# Replacements in a minibinder for carbon monoxide dehydrogenase

The target is carbon monoxide dehydrogenase from Bacillota, possibly a single domain of it.

Target sequence: MQLSYTHTFSLPREIVWKLIQNEDVLKTAIPGCKSFSRMDDGSYDVEMGLSVGPVKGVFTGQVQMTDQEEPSYYCLKVKGKGLPGEVDAVAHMHLDETENGAAVTCRMEVVVTGVLASVGQRVMGGVAKLVLGQFFKSADTEMRKLTSQV

Starting binder: SPPPLNGGLSFGVFFVFKFFKTLLKVRELAELIMNGDEEEIAEVLEDDDDDTQEELLELAKEYAEMMKKAQ

Folding the sequences together gives this model.
């Protein structure tokens, strides 16, 4: 599955570059983290608890930044695994200056295997769009807090 | 003291975790819709805001329709 999502911030690109990668902006990214280990190649192994209604389990993941060009581009390679399936993603993040701020474009390739693959491409695309929208909405809100309101 | 998490890496963890969790929600909701289990639907959605609940139900209804055609 391939998708593209763009969000425009009312902040200079250099500020968005710094803040989009800020731990406080991304604080919701690691709910219920059980363990977090840095690997020799600079990637991270992550273990998190998973609870969706009556479904309980453990989700494990690996994340690696494979390329970056500050302040305009970075690439992430992410793998995730739980009992009902696996998710592999490559995310290309582009930051462009705009007249009134900066636009962040996420171009992703996502592969789902296992039981979750049965939802089909249209549903997977809708879910991915929903999740990206939630991320950028949260990031925008948090950036407004960090750069002082009004 | 432990080194801080790299912020760029946190996005990747956020996306894959939330994507996987949300796919599970849609699959669970689709099965509940097919069974008419309205009380369990409310339990799966209890932590989501109204706009998110609407989107999840729309996606779950679409998947439930696909599951019926595969039968």
């Amino acid at each position: 599955m391939q998708l593209s999502y763009t969000h425009t911030f009312s902040l200079p690109r250099e500020i968005v570059w710094k803040l989009i990668q800020n731990e406080d902006v991304l604080k919701t990214a690691i709910p219920g983290c059980k363990s977090f280990s840095r690997m020799d190649d600079g990637s991270y192994d992550v273990e998190m608890g998973l609870s969706v209604g009556p479904v309980k389990g453990v989700f494990t993941g690996q994340v690696q930044m494979t390329d970056q060009e500050e302040p305009s581009y970075y690439c992430l390679k992410v793998k995730g695994k739980g009992l009902p399936g696996e998710v592999d993603a490559v995310a290309h993040m582009h930051l462009d200056e705009t007249e009134n701020g900066a636009a962040v474009t996420c171009r992703m390739e996502v592969v789902v295997t296992g039981v979750l693959a049965s939802v089909g491409q249209r549903v997977m695309g809708g879910v991915a769009k929903l999740v990206l929208g939630q991320f950028f909405k949260s990031a925008d809100t948090e950036m407004r807090k960090l750069t002082s309101q009004v | 003291s432990p080194p801080p998490l790299n912020g760029g890496l946190s996005f990747g963890v956020f996306f894959v975790f939330k994507f996987f969790k949300t796919l599970l929600k849609v699959r669970e909701l689709a099965e509940l819709i097919m069974n008419g289990d309205e009380e369990e639907i409310a339990e799966v959605l209890e932590d989501d805001d109204d706009d998110t609940q609407e989107e999840l139900l729309e996606l779950a209804k679409e998947y439930a329709e696909m599951m019926k055609k595969a039968q």

All structures and binding effects here come from computation, and none has been measured.

## The binder's first and third helices

Problem: Is F11->L/F15->H, in the binder's first helix, predicted to strengthen its hold on the target?

Solution: No, predicted binding weakens, so the start remains the incumbent, the best design so far and the basis of the next variant. L11 loses the target's L76, M93, C106 and L132, while H15 loses M108, V110, A128 and V131. Smaller or more polar side chains probably fill this hydrophobic surface less well.

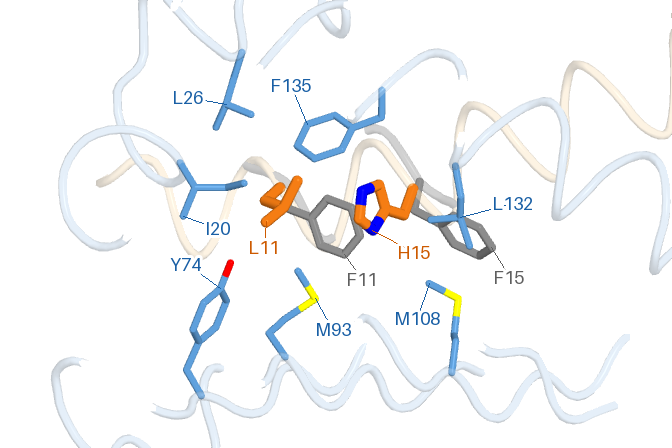
F11->L/F15->H near target M93, M108 and F135, with old side chains gray, new ones orange and target residues blue. Here and below, any dashes link polar atoms that lie close in one sampled model; the discussion ignores those that don't recur across predictions.

Problem: Is K21->L/L59->V, spanning the first and third helices, expected to be better, worse or a tie?

Solution: Worse, by prediction. L21 keeps target L50 but loses V52, and the shorter V59 trades target V127 for V123. Binder Y63 also loses its hydrogen bond to target S118. Either replacement could be responsible.

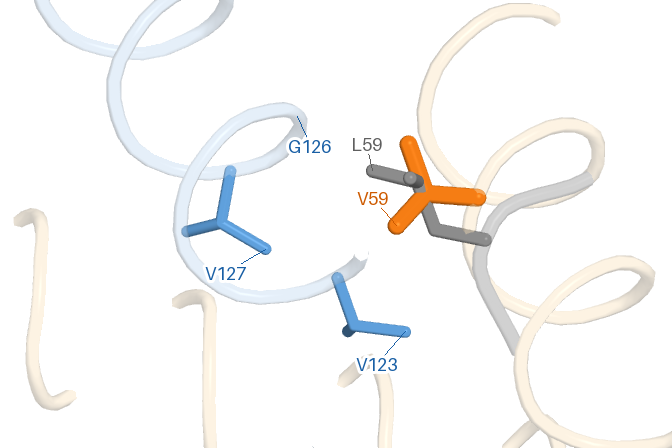
L59->V beside target V123, G126 and V127.

## Along the first helix

Problem: Does the L9->K/K18->I variant still hold the target as well in the model?

Solution: Yes, about as well, and a tie leaves the incumbent in place. L9 touches target Y44, V63, Q64 and M65, whereas K9 keeps only V63. I18 meets target V131 just as the lysine does.

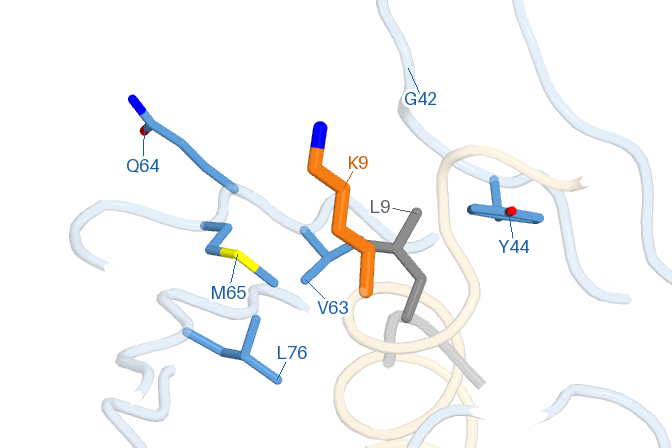
L9->K beside target Y44, V63 and M65.

Problem: Would predicted binding be better or worse after K18->L/E28->V?

Solution: Neither, it should be similar. L18 still touches target V131, and V28 exchanges target P54 for V52. Making these positions hydrophobic brings no evident gain.

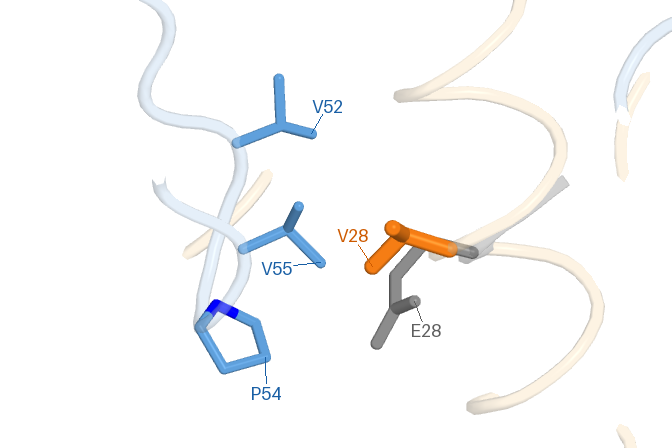
E28->V near target V52, P54 and V55.

Problem: Does F14->L/E28->D strengthen the modelled hold?

Solution: No, predicted binding stays roughly where it was. Leucine leaves target A29 and F135 for L26 and I30, perhaps a fair hydrophobic exchange. The shorter D28 only grazes the target around P54.

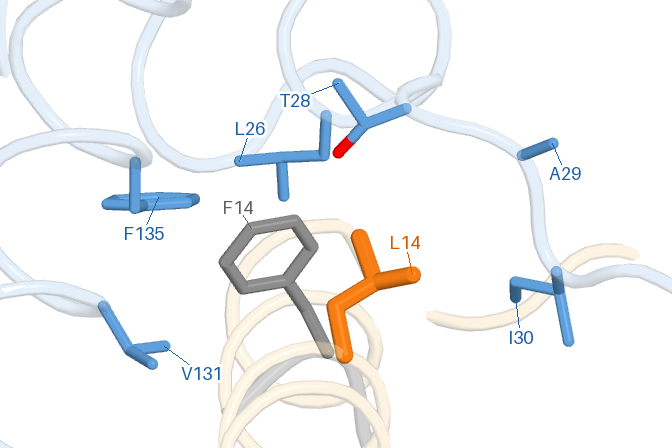
F14->L among target L26, A29, I30 and F135.

## Aromatic positions and the N-terminal loop

Problem: Which tag does the prediction give F17->Y/Y63->H: better, worse or tie?

Solution: Better, and this variant becomes the incumbent. Y17 keeps target M48 and F59, loses L50, and hydrogen-bonds to the backbone of G49. In the third helix, H63 keeps target V119 but gives up the bond to S118. Tyrosine's hydroxyl plausibly suits a strand offering both greasy side chains and a backbone partner, though neither replacement is tested alone.

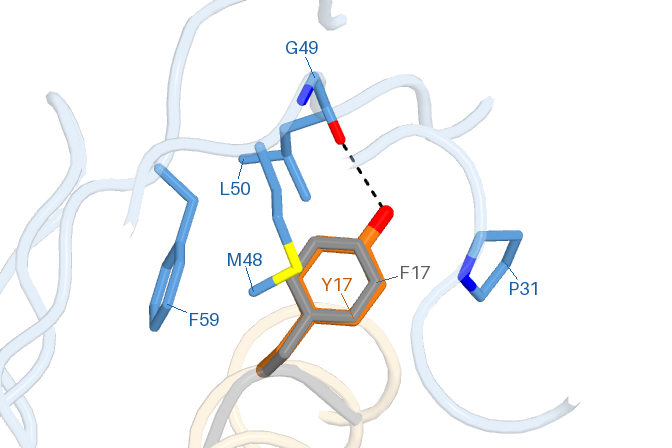
F17->Y beside target M48, G49 and F59.

Problem: Is F11->K/E62->Q expected to hold on as well as this incumbent?

Solution: Yes, the prediction is about equal. K11 leaves most of the phenylalanine's partners, but touches target I20, L26 and F135 and hydrogen-bonds to the backbones of I20 and N22. Neutral Q62 loses the salt bridge to target R122. The lysine's new bonds may offset these losses.

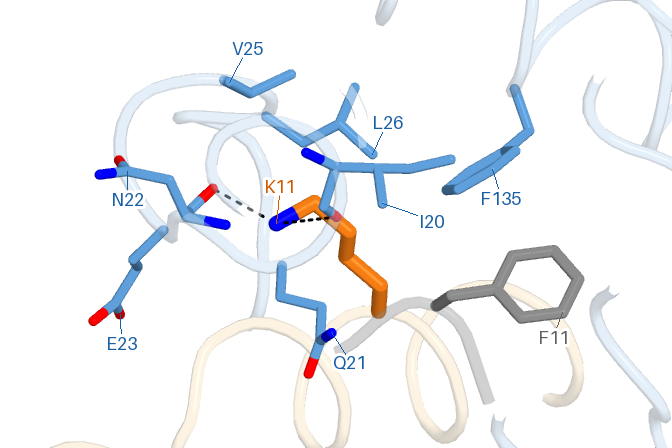
F11->K near target I20, N22 and L26.

Problem: Would the binder be expected to bind better or worse after P4->G/E28->Y?

Solution: Better, in the model, so both replacements join the incumbent. In the N-terminal loop, P4 only brushes target Y44, whereas G4 makes a backbone hydrogen bond to it, perhaps helped by glycine's flexibility. Y28 covers target G53 as well as P54, a loop that may suit a flat ring. The credit cannot be divided.

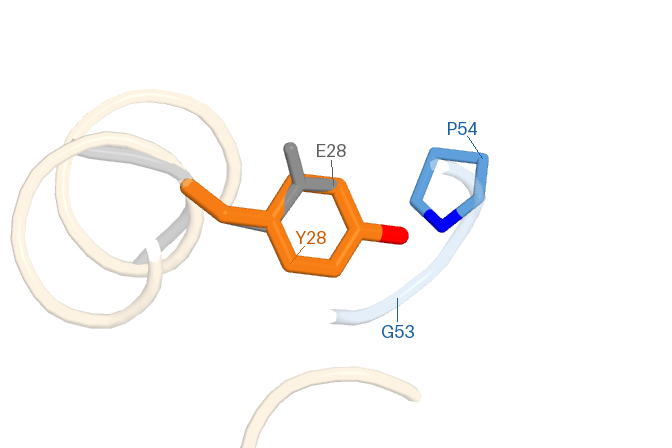
E28->Y against target G53 and P54.

## The first helix against the target's strands and helices

Problem: Is S10->Q/V16->L predicted to tighten binding?

Solution: No, the modelled strength hardly moves. Q10 adds target E23 to its contact with L26. The longer L16 keeps target V78 but exchanges F59 and V87 for K79 and G80, and binder Y17 loses its hydrogen bond.

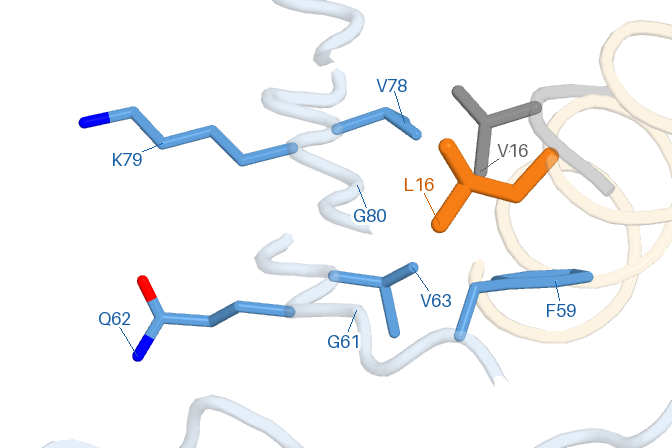
V16->L near target F59, V78 and G80.

Problem: Better, worse or tie: what is predicted for F15->E/K25->Y?

Solution: Worse. E15 loses all the phenylalanine's partners and touches only target F135, while Y25 makes fuller contact with target V52. A carboxylate is a poor match for a hydrophobic pocket, and this second setback involving position 15 suggests that its ring matters.

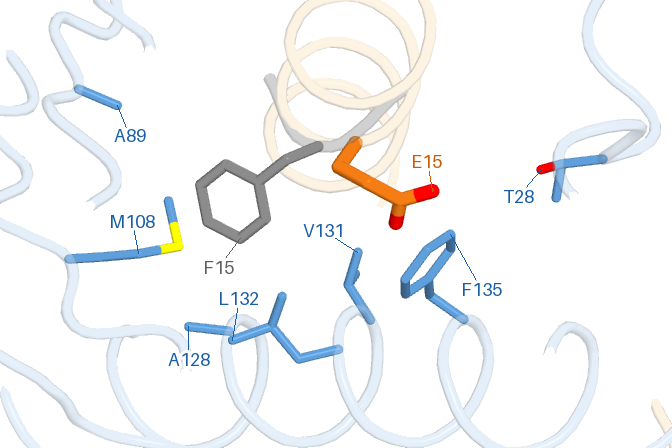
F15->E near target M108, L132 and F135.

Problem: Does L9->I/F19->K preserve the predicted hold?

Solution: No, it is expected to hold less well. F19 nestles among target M1, V87, V110, V112, M124, V127 and A128. K19 keeps V110 and hydrogen-bonds to the M124 backbone, probably too little return for vacating that pocket. I9 also loses target M65.

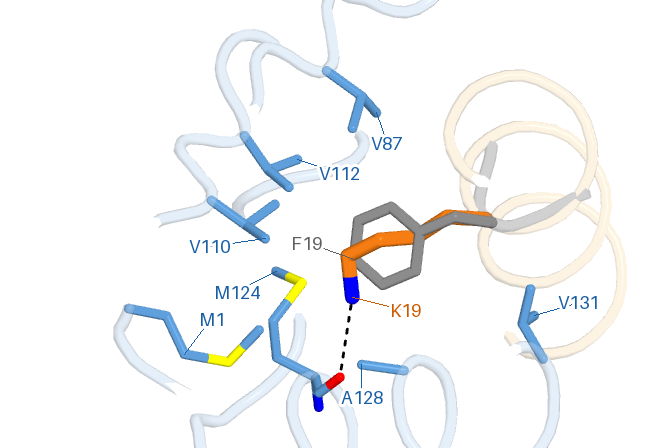
F19->K among target V87, V110 and M124.

Problem: Should modelled binding get better or worse with L9->Q/R27->I?

Solution: Neither, it comes out similar. Q9 retains target Y44 and V63. I27 keeps the arginine's contacts with target L116 and V119 and adds V115, so a positive charge seems unnecessary there.

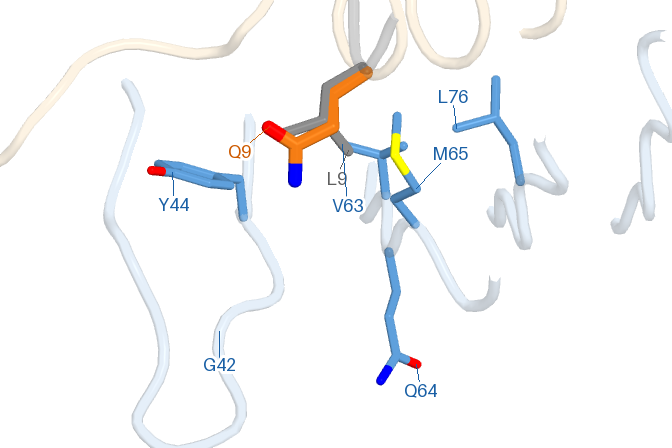
L9->Q beside target Y44 and V63.

Problem: Does L5->M/L9->Q strengthen computed binding?

Solution: No, it stays about level. In the loop, M5 keeps the leucine's contact with target Y44 and adds a backbone hydrogen bond. Q9 again gives up target Q64 and M65 without evident cost.

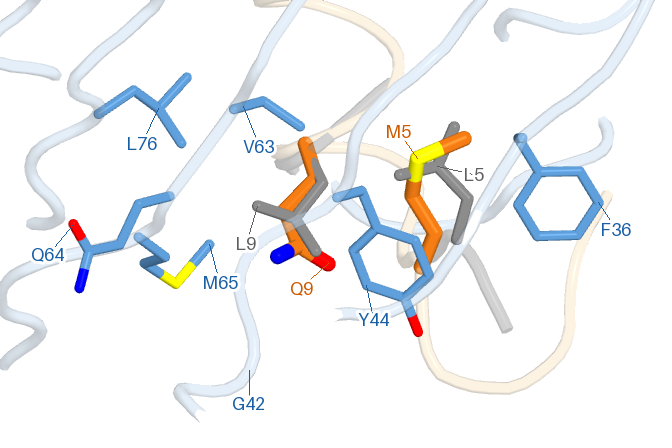
L5->M/L9->Q around target F36, Y44 and V63.

Problem: How does the prediction tag F19->W/R27->E: better, worse or tie?

Solution: Worse. W19 keeps every partner of the phenylalanine and hydrogen-bonds to the target's M124 backbone, so its contacts do not explain the drop. E27 loses target V119 and scarcely reaches L116. The acid may suit that hydrophobic patch poorly, or tryptophan may crowd its pocket.

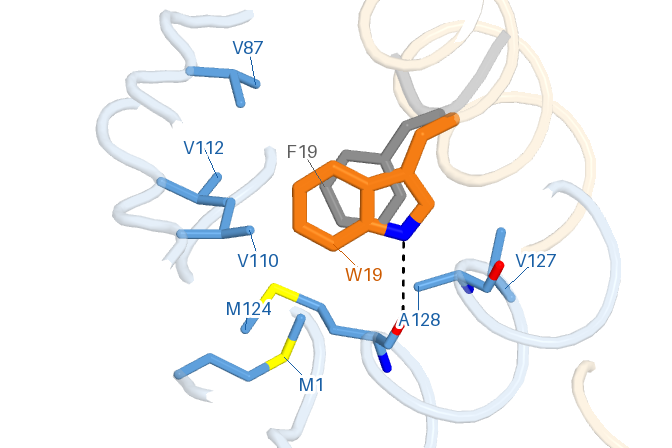
F19->W among target V87, V112 and M124.

Problem: Is F19->Y/V26->I expected to hold on as well as the incumbent?

Solution: Yes, about as well in the model. Y19 keeps the pocket contacts except target M1 and also bonds to the M124 backbone, suggesting that a similarly sized ring fits. I26, like valine, only skims target V123 and V127.

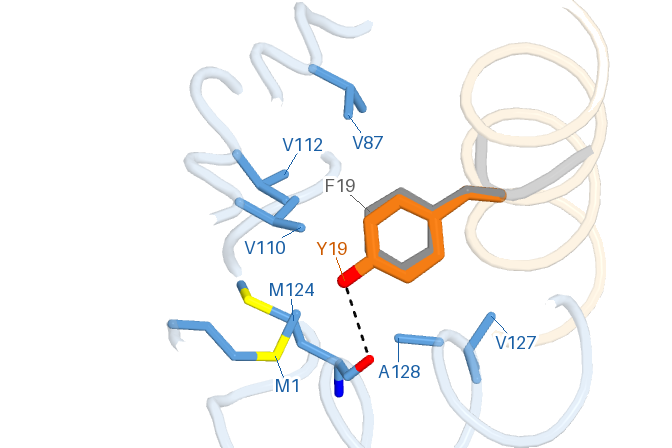
F19->Y among target V110, M124 and A128.

## Across both helices and the loops they meet

Problem: Would F11->E/L59->D make predicted binding better or worse?

Solution: Worse. E11 loses target L76, M93, C106 and L132, though it hydrogen-bonds to Y74. D59 keeps target V123 but loses G126 and V127. Since an earlier variant ties without F11, and both variants shortening L59 fall behind, position 59 is a plausible, unproven culprit.

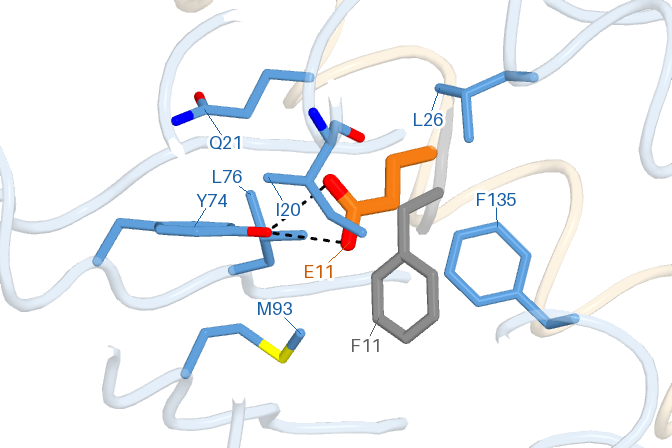
F11->E near target L26, Y74 and F135.

Problem: Is V16->L/R27->I predicted to strengthen the hold?

Solution: No, computed binding is much the same. L16 reaches target M48, G61, K79 and G80 but leaves F59 and V87, and I27 keeps target L116 and V119. Binder Y17 again loses its hydrogen bond, which therefore seems dispensable in this setting.

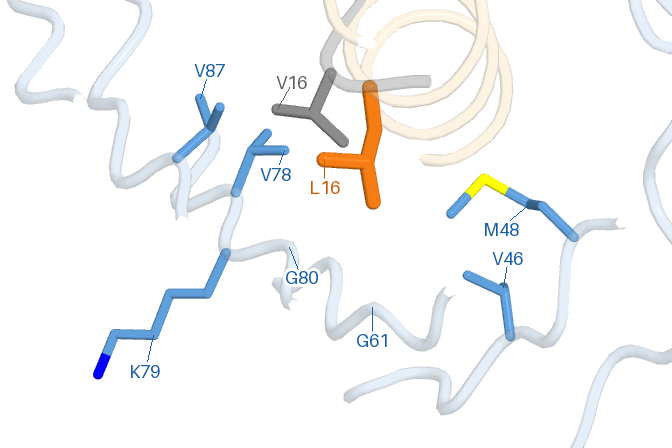
V16->L near target M48, V78 and G80.

Problem: Is the predicted tag for F14->Y/F20->V better, worse or tie?

Solution: Tie. Y14 keeps its partners and hydrogen-bonds to the backbone of target F135. The small V20 retains only target F59 and L116, abandoning L50, V87 and the stretch around P84. The new bond may compensate, but the contacts do not readily explain the tie.

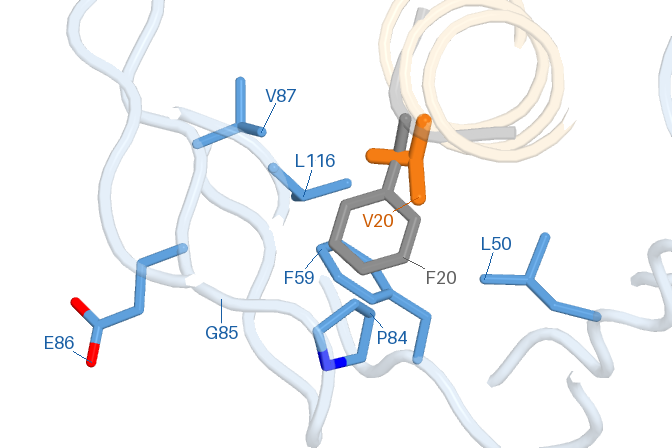
F20->V near target F59, P84 and L116.

Problem: Does L9->M/Y28->F hold on as well as before in the model?

Solution: Yes, about equally well. M9 keeps target Y44, V63 and M65. F28 covers target G53 and P54 just as tyrosine does, suggesting that the hydroxyl adds little.

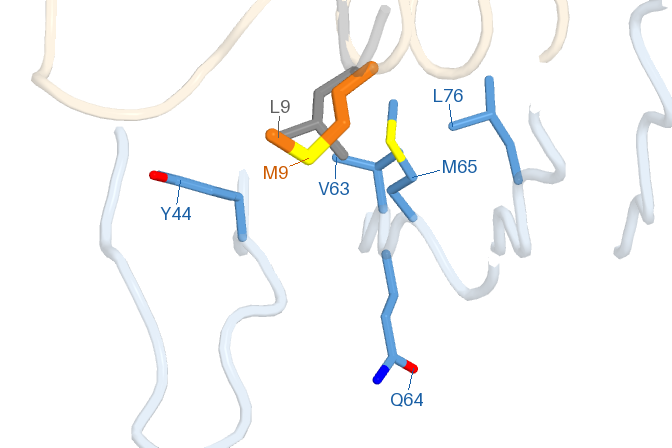
L9->M beside target Y44, V63 and M65.

## What this target wants from a binder

The best design by prediction carries P4->G/F17->Y/E28->Y/Y63->H.

Final binder: SPPGLNGGLSFGVFFVYKFFKTLLKVRYLAELIMNGDEEEIAEVLEDDDDDTQEELLELAKEHAEMMKKAQ

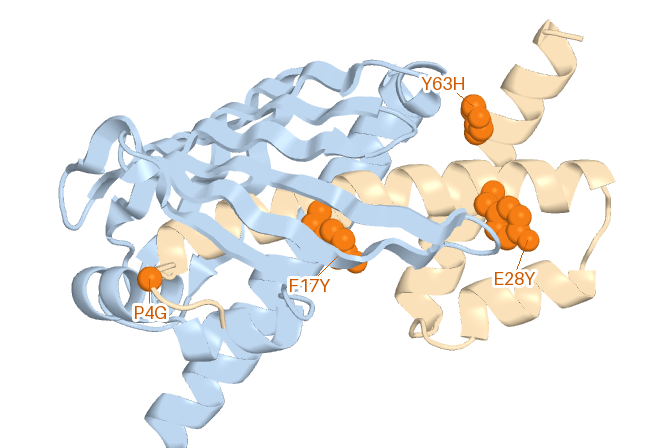
The final complex, with the target pale blue, the binder pale orange and side chains that differ from the start as orange spheres.

The predictions favor a hydrophobic first helix lying between the target's strands and helices. Replacements always come in pairs, so every positional preference is an inference. The strongest cases are for phenylalanine at binder position 15, phenylalanine or tyrosine at 19, and leucine at 59, where the third helix meets target V123, G126 and V127.

The predicted gains come from Y17 with H63, and from G4 with Y28. These place a hydroxyl by the target's G49 backbone, a flexible loop by its Y44 and a ring over its G53 and P54, where phenylalanine also serves. Binder F11 and F20 make broad contacts, yet each is replaced in a variant that ties, and positions 9, 14, 16 and 18 also tolerate change.

The predictions advise against polar or charged side chains at 15, lysine at 19, and shorter side chains at 59. Tryptophan at 19 and glutamate at 11 or 27 are also suspect. A new hydrogen bond alone is no reason to expect tighter binding.